Reading the interface of a minibinder and an ABM domain-containing protein

The target is an ABM domain-containing protein from Alphaproteobacteria, or possibly one domain of it. The binder is a helical minibinder of 86 residues.

Target sequence: MYARIAEFQSTSKVNCDMIIAFFQNVMIPRNIKNGQLSCEVYRVSETTGFVISSFKNKADATKVMKIMADELNEVKGNTKIKLIEGERIFRIDQ

Starting design: GRRELERRLRQLQKSLEINKRLAAIMEQNAEENKRERAERAGRVSEAQRRQDALDDLKAEQAGKERTANLRILERQIEDVKRRLRQ

Structure prediction before any mutation:
Amino acid sequence: MYARIAEFQSTSKVNCDMIIAFFQNVMIPRNIKNGQLSCEVYRVSETTGFVISSFKNKADATKVMKIMADELNEVKGNTKIKLIEGERIFRIDQ
Amino acid sequence: GRRELERRLRQLQKSLEINKRLAAIMEQNAEENKRERAERAGRVSEAQRRQDALDDLKAEQAGKERTANLRILERQIEDVKRRLRQ
Repeated sequence: MYARIAEFQSTSKVNCDMIIAFFQNVMIPRNIKNGQLSCEVYRVSETTGFVISSFKNKADATKVMKIMADELNEVKGNTKIKLIEGERIFRIDQ
Repeated sequence: GRRELERRLRQLQKSLEINKRLAAIMEQNAEENKRERAERAGRVSEAQRRQDALDDLKAEQAGKERTANLRILERQIEDVKRRLRQ
């Protein structure tokens, strides 16, 4: 298991609303079709949030990143994005 | 001041350009999904057809929200332009 966390910060609520809609309607469905296992979007404030994506392995995460690269660059035009990713080393469920 | 308003105007105009491109991609995607749902309507269960109808309504509402968001940006731009004329 491999995860990517994307923190995002837009310049306004309107921009943030549009970016989240773009994630939900375009990027996430396409990424799931191309090997992403799951995706969760979290709203922290009117202008900030984060996305948790999971993959079977790093290779799948890299593939998905290549597929969405141009769209991510477009989003970065008015939204700051920070990425952290890594292998899962522990899991426990209730 | 005037320099702050001019900077804000540039930022809003850039945001409008980006949001228009994102909205266009989302609209094209919504139209493709609607076409796919329409093409399968005769080949799916009544339960799936009802779900597809709900998805069509959700897509229509999302489109209205996209349009409303663009109008908010356009109004903000006009407000800044008005303040710069004073």

The binder's first helix makes most of the contact. Its L22, I25 and M26 cover a nonpolar patch formed by target A21, F22 and V26, while its I18 rests against target G77 and N78. Polar links surround them: binder S15 and N19 hydrogen-bond to target N15, binder K14 and N29 to the backbone of target G77 and N25 respectively, and binder R21 forms a salt bridge with target E74. From the second helix, N69, I72 and L73 gather around target V14.

All structures and outcomes here come from a prediction model, not from measurement, and real binding may differ. Each candidate is made by editing the reference, the best design so far, which at first is the starting design.

Candidate 1 is N19M/L22K. Binder N19 hydrogen-bonds to target N15 and touches target M18, and binder L22 lies against target F22. The variant is predicted to be a far weaker binder than the reference. The model cannot place it reliably. Putting a charge against an aromatic ring is a plausible cause, but the lost hydrogen bond may also matter.

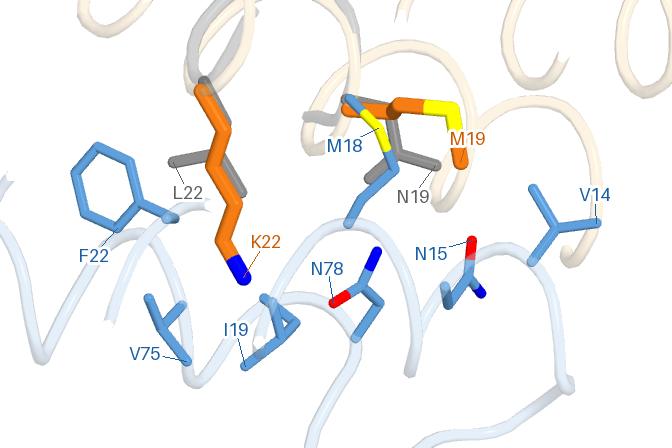
N19M/L22K laid onto the earlier design's pose near target N15, M18 and F22, with old side chains gray, new ones orange and target residues blue. Throughout, dashed lines are the polar contacts of just the one model drawn; only those that persist from model to model count as bonds in the text.

Candidate 2 is L22R/M26Q. Both old residues touch target F22, and binder M26 also reaches target A21 and V26. Under these edits, the interface is expected to become much weaker. No dependable pose emerges. Two polar side chains probably give up water for little return on this greasy surface, though their effects cannot be separated.

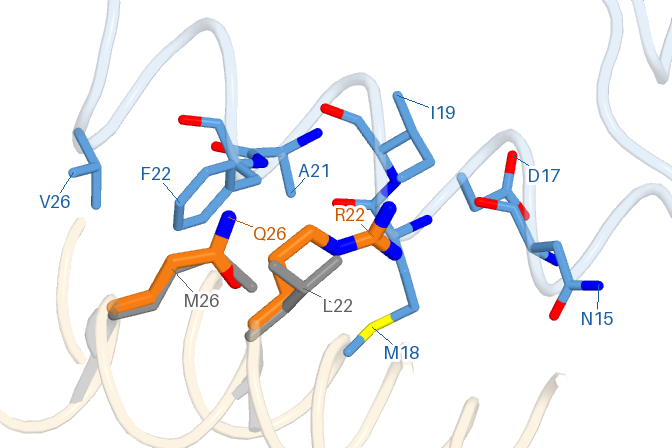
L22R/M26Q laid onto the earlier design's pose, with target A21, F22 and V26.

Candidate 3 is I18F/M26F. Binder I18 sits on target G77 and N78, and binder M26 on the nonpolar patch. According to the prediction, this variant binds far worse than the reference. Its placement is uncertain. Both edits remain hydrophobic, so the likely trouble is shape: a rigid ring may not fit at one or both sites.

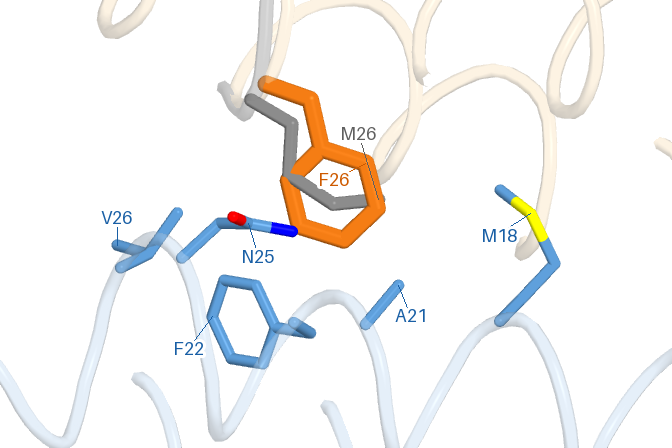
M26F with target A21, F22 and V26.

Candidate 4 is L22Y/L73E. Binder L22 contacts target F22, and binder L73 contacts target V14. The binder bearing these edits is predicted to stick far worse than the reference. Y22 spreads across target M18, I19, F22 and V75, while E73 leaves target V14 and only grazes target N15. Binder K14 and N29 lose their hydrogen bonds to the target backbone. The larger ring may displace the helix, and glutamate is a poor partner for valine; either could be responsible.

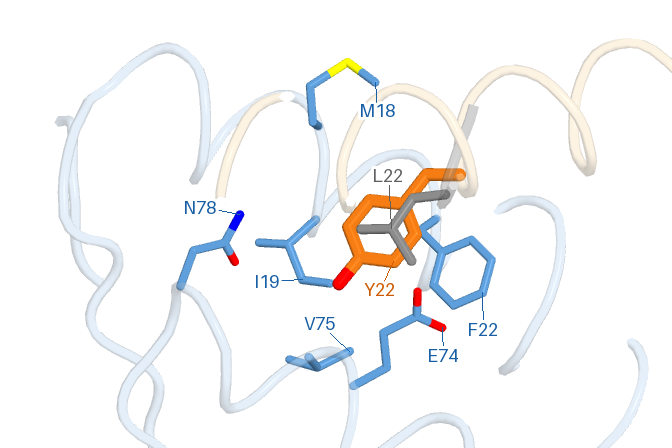
L22Y with target M18, I19, F22 and V75.

Candidate 5 is L22Q, a single edit to the leucine facing target F22. It is computed to be a much weaker binder than the reference. Q22 still meets that ring, but the backbone hydrogen bonds from binder K14 and N29 disappear, as does the contact of N29 with target V26. Touching is evidently not enough: a polar amide probably seats the helix less well than leucine does.

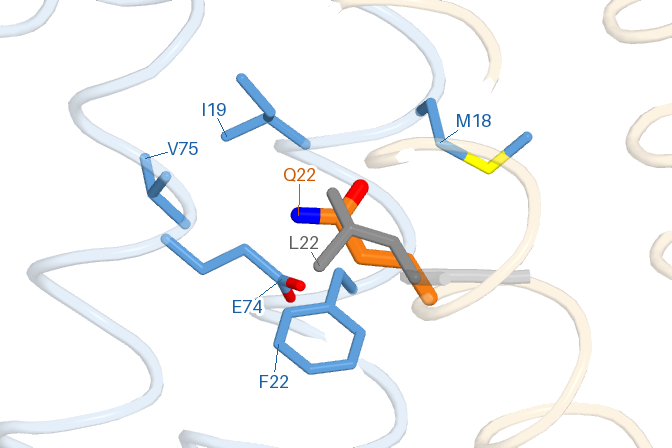
L22Q with target M18, F22 and V75.

Candidate 6 is N19W, replacing the asparagine that hydrogen-bonds to target N15 and touches target M18. Under this edit, the modelled interface becomes far weaker. The binder finds no convincing position. Tryptophan is probably too bulky for a space that holds a short polar side chain.

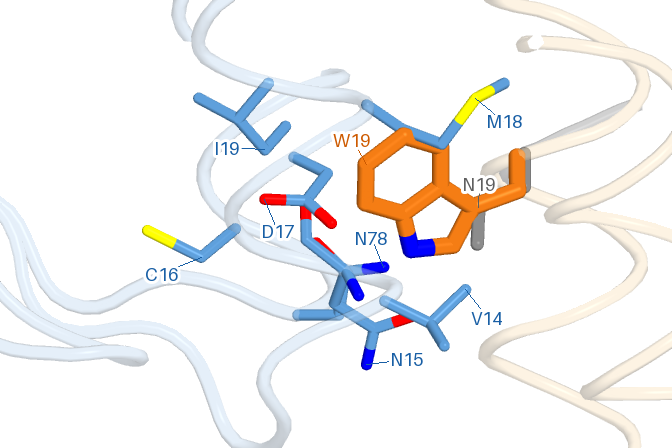
N19W laid onto the earlier design's pose, with target N15, M18 and I19.

Candidate 7 is I18Y/M26L. Binder I18 touches target G77 and N78, and binder M26 spans target A21, F22 and V26. According to the prediction, the variant binds much worse than the reference. Y18 meets target N15, K76 and G77 and hydrogen-bonds to the backbone of target V75, but L26 keeps only target A21. Binder K14 loses target G77, and binder R21 trades its salt bridge with target E74 for a backbone hydrogen bond. The gains apparently fail to repay these losses, which cannot be assigned to one edit.

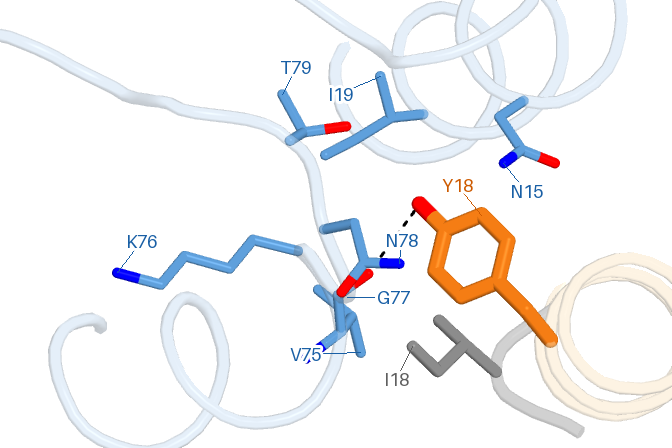
I18Y with target N15, V75, K76 and G77.

Candidate 8 is L22V, which shortens the side chain lying against target F22. The binder bearing it is expected to stick far worse than the reference. The model settles on no trustworthy arrangement. Valine is nonpolar, but it has less reach and favors helices less than leucine, which this design may be unable to afford.

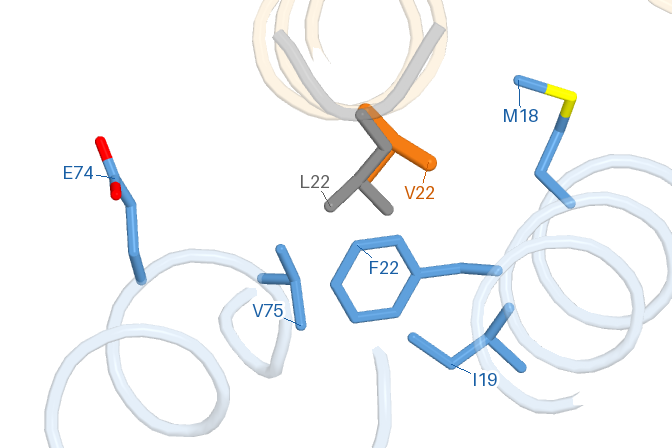
L22V with target M18, F22 and V75.

Candidate 9 is R21Y/I72T. Binder R21 makes the salt bridge with target E74, and binder I72 touches target V14. The variant is predicted to be a far weaker binder than the reference. Its pose is unresolved. Tyrosine cannot supply the positive charge, and threonine offers less nonpolar surface, so either edit could do the damage.

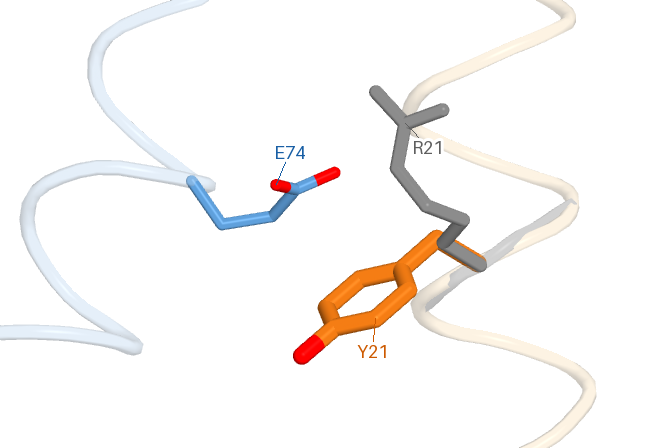
R21Y/I72T laid onto the earlier design's pose, with target E74.

Candidate 10 is L22E, again at the leucine beside target F22. Under this edit, the interface is expected to become much weaker. No reliable complex is predicted. A carboxylate is costly to bury against a nonpolar ring, and repulsion from nearby target E74 may add to the cost.

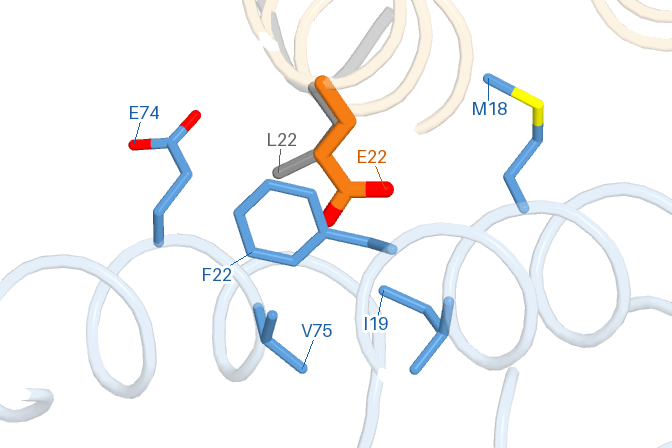
L22E laid onto the earlier design's pose, with target F22, E74 and V75.

Candidate 11 is M26H, replacing the methionine that covers target A21, F22 and V26. According to the prediction, it binds far worse than the reference. The model is unsure where it sits. A stiff, polar ring probably cannot follow this surface as a flexible, nonpolar methionine can.

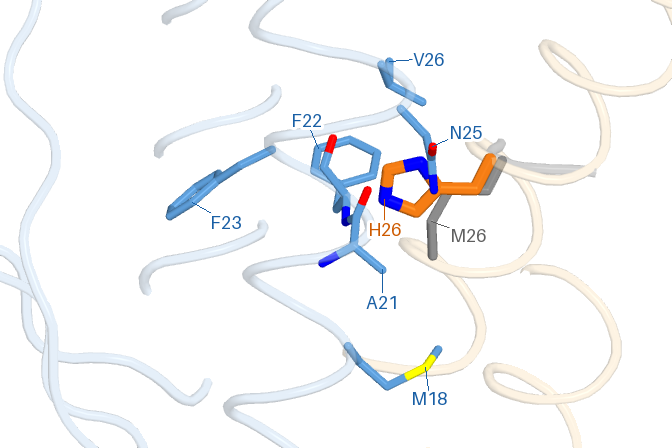
M26H laid onto the earlier design's pose, with target A21, F22 and V26.

Candidate 12 is S15D/R66W. Binder S15 hydrogen-bonds to target N15, while binder R66, on the second helix, only brushes target M18. The binder bearing these edits is predicted to stick better than the reference. D15 hydrogen-bonds to target T11 and N78, and W66 lies across target M18, A21 and F22. Binder L22 gains target V75, although binder I25 loses target V26 and binder M26 loses target A21. Richer hydrogen bonding and added nonpolar cover could each help, so the credit stays with the pair. S15D/R66W becomes the reference.

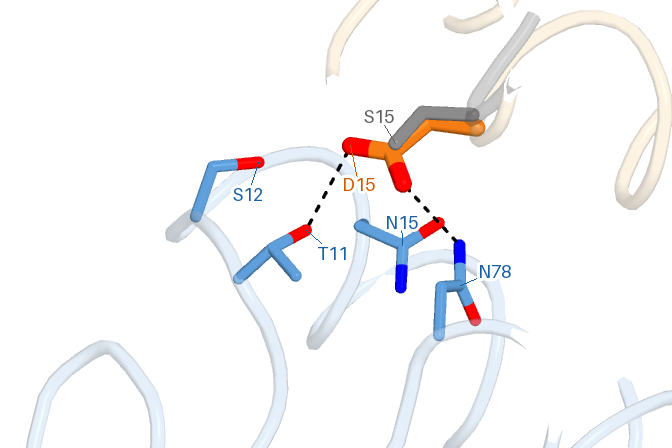
S15D with target T11, N15 and N78.

Candidate 13 is L22V/N29Q. Binder L22 now touches target F22 and V75, and binder N29 touches target V26. The variant is computed to be about as effective a binder as the reference. V22 keeps target F22 but not V75, and Q29 keeps target V26. L22V alone was very costly in candidate 8, so D15 and W66 may now steady the interface enough to tolerate it, or Q29 may compensate. Neither edit is carried forward.

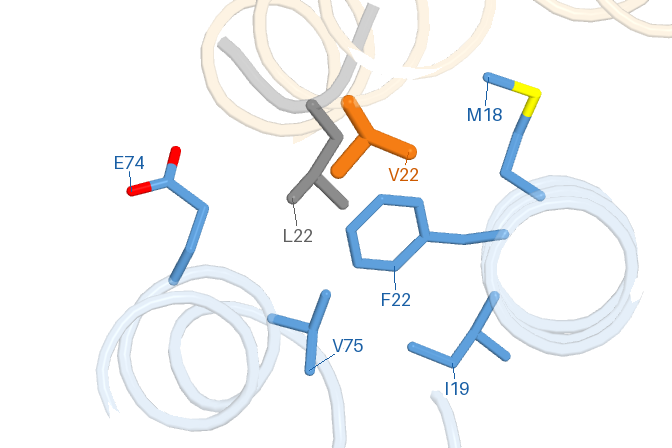
L22V with target M18, F22 and V75.

Candidate 14 is N33R. Binder N33 lies at the edge of the site, in faint contact with target K33. Under this edit, the predicted interface becomes weaker. R33 makes no lasting contact with the target. Repulsion between arginine and lysine is a reasonable guess, but the contacts alone do not explain the result.

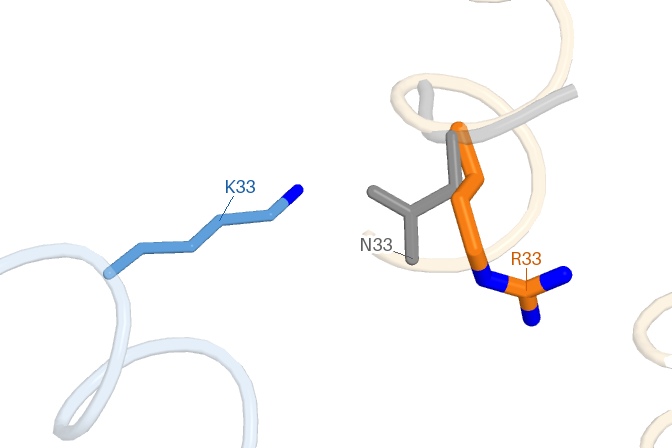
N33R with target K33.

Candidate 15 is N19D. Binder N19 still hydrogen-bonds to target N15 and touches target M18. According to the prediction, this variant binds better than the reference. D19 keeps target M18 but loses the hydrogen bond. Binder I25 and M26 regain target V26 and A21, respectively, while binder W66 exchanges target F22 for N25 and binder L22 lets go of target V75. Unlike tryptophan, aspartate preserves the size of asparagine and may let the helix settle, though the contacts do not show why its charge helps. N19D joins the reference.

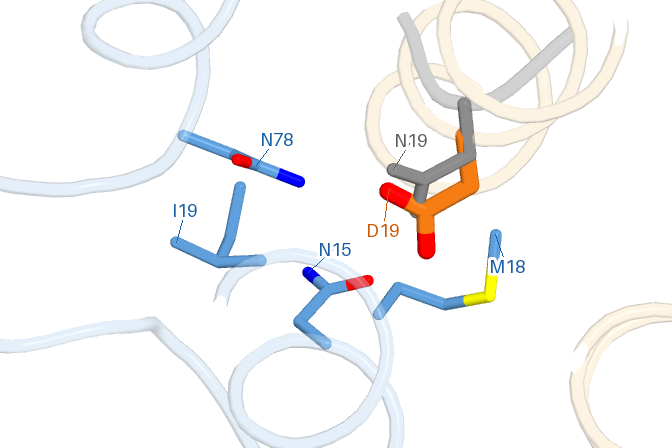
N19D with target N15, M18 and N78.

Candidate 16 is M26F, this time alone. Binder M26 again covers target A21, F22 and V26. The binder bearing this edit is expected to stick worse than the reference. F26 touches target N25 and V26, and binder W66 takes over target A21 and F22. Binder I25 loses target V26. The ring seems unable to lie where methionine does, consistent with the earlier edits at this position.

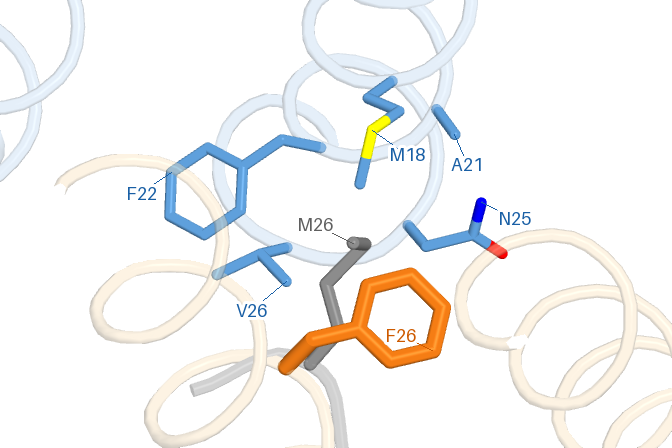
M26F with target A21, F22, N25 and V26.

Candidate 17 is A59E, at a second-helix position with no regular contact with the target. It is predicted to bind about as well as the reference. E59 also stays clear of the target, which probably explains why the added charge matters little. The edit is not kept.

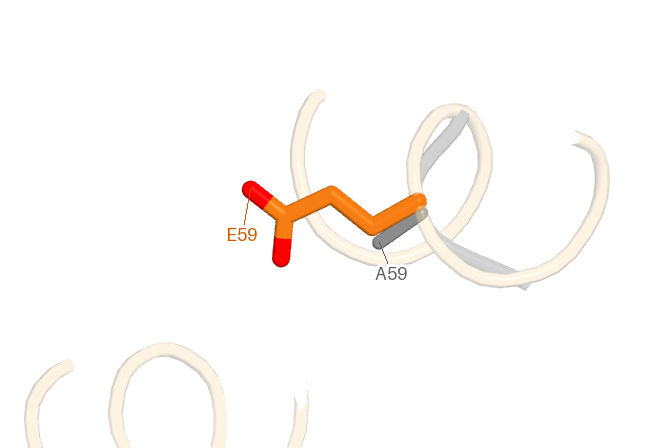
A59E, with no target residue close enough to be drawn.

The best design overall is candidate 15, which carries S15D/N19D/R66W. It has a confidently modelled interface and is predicted to bind better than the starting design.

Final design: GRRELERRLRQLQKDLEIDKRLAAIMEQNAEENKRERAERAGRVSEAQRRQDALDDLKAEQAGKEWTANLRILERQIEDVKRRLRQ

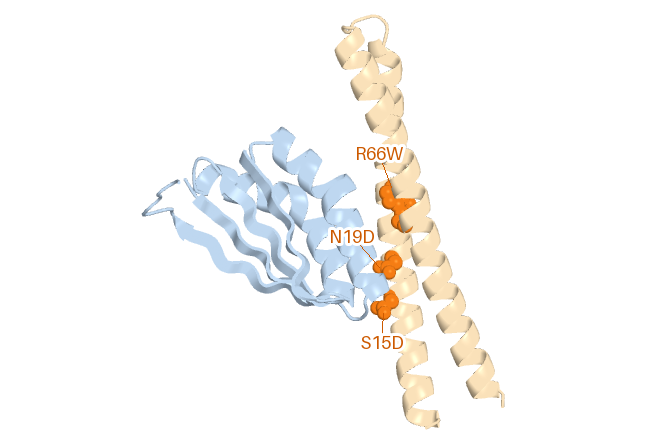
The whole final complex, with the target pale blue, the binder pale orange and the side chains that differ from the start as orange spheres.

Against this target, the predictions favor nonpolar cover over target M18, A21, F22 and V26. On the binder, that means leucine at 22, flexible methionine at 26 and the unedited I25, with tryptophan at 66 reaching in from the second helix. Near target T11, N15 and N78, they favor short acidic side chains at binder 15 and 19. The support for D19 is direct, whereas D15 and W66 are supported only as a pair.

The predictions also favor keeping binder I18 against target G77 and N78, binder R21 paired with target E74, and binder I72 and L73 against target V14, although these were only edited alongside other positions. Binder K14 and N29 hold the target backbone at either end of the site.

What the predictions disfavor is polar or charged side chains at binder 22, rings at 26, bulk at 19 and arginine at 33. Valine at 22 is tolerated only in company with other edits, and both candidates with an aromatic residue at 18 fare poorly.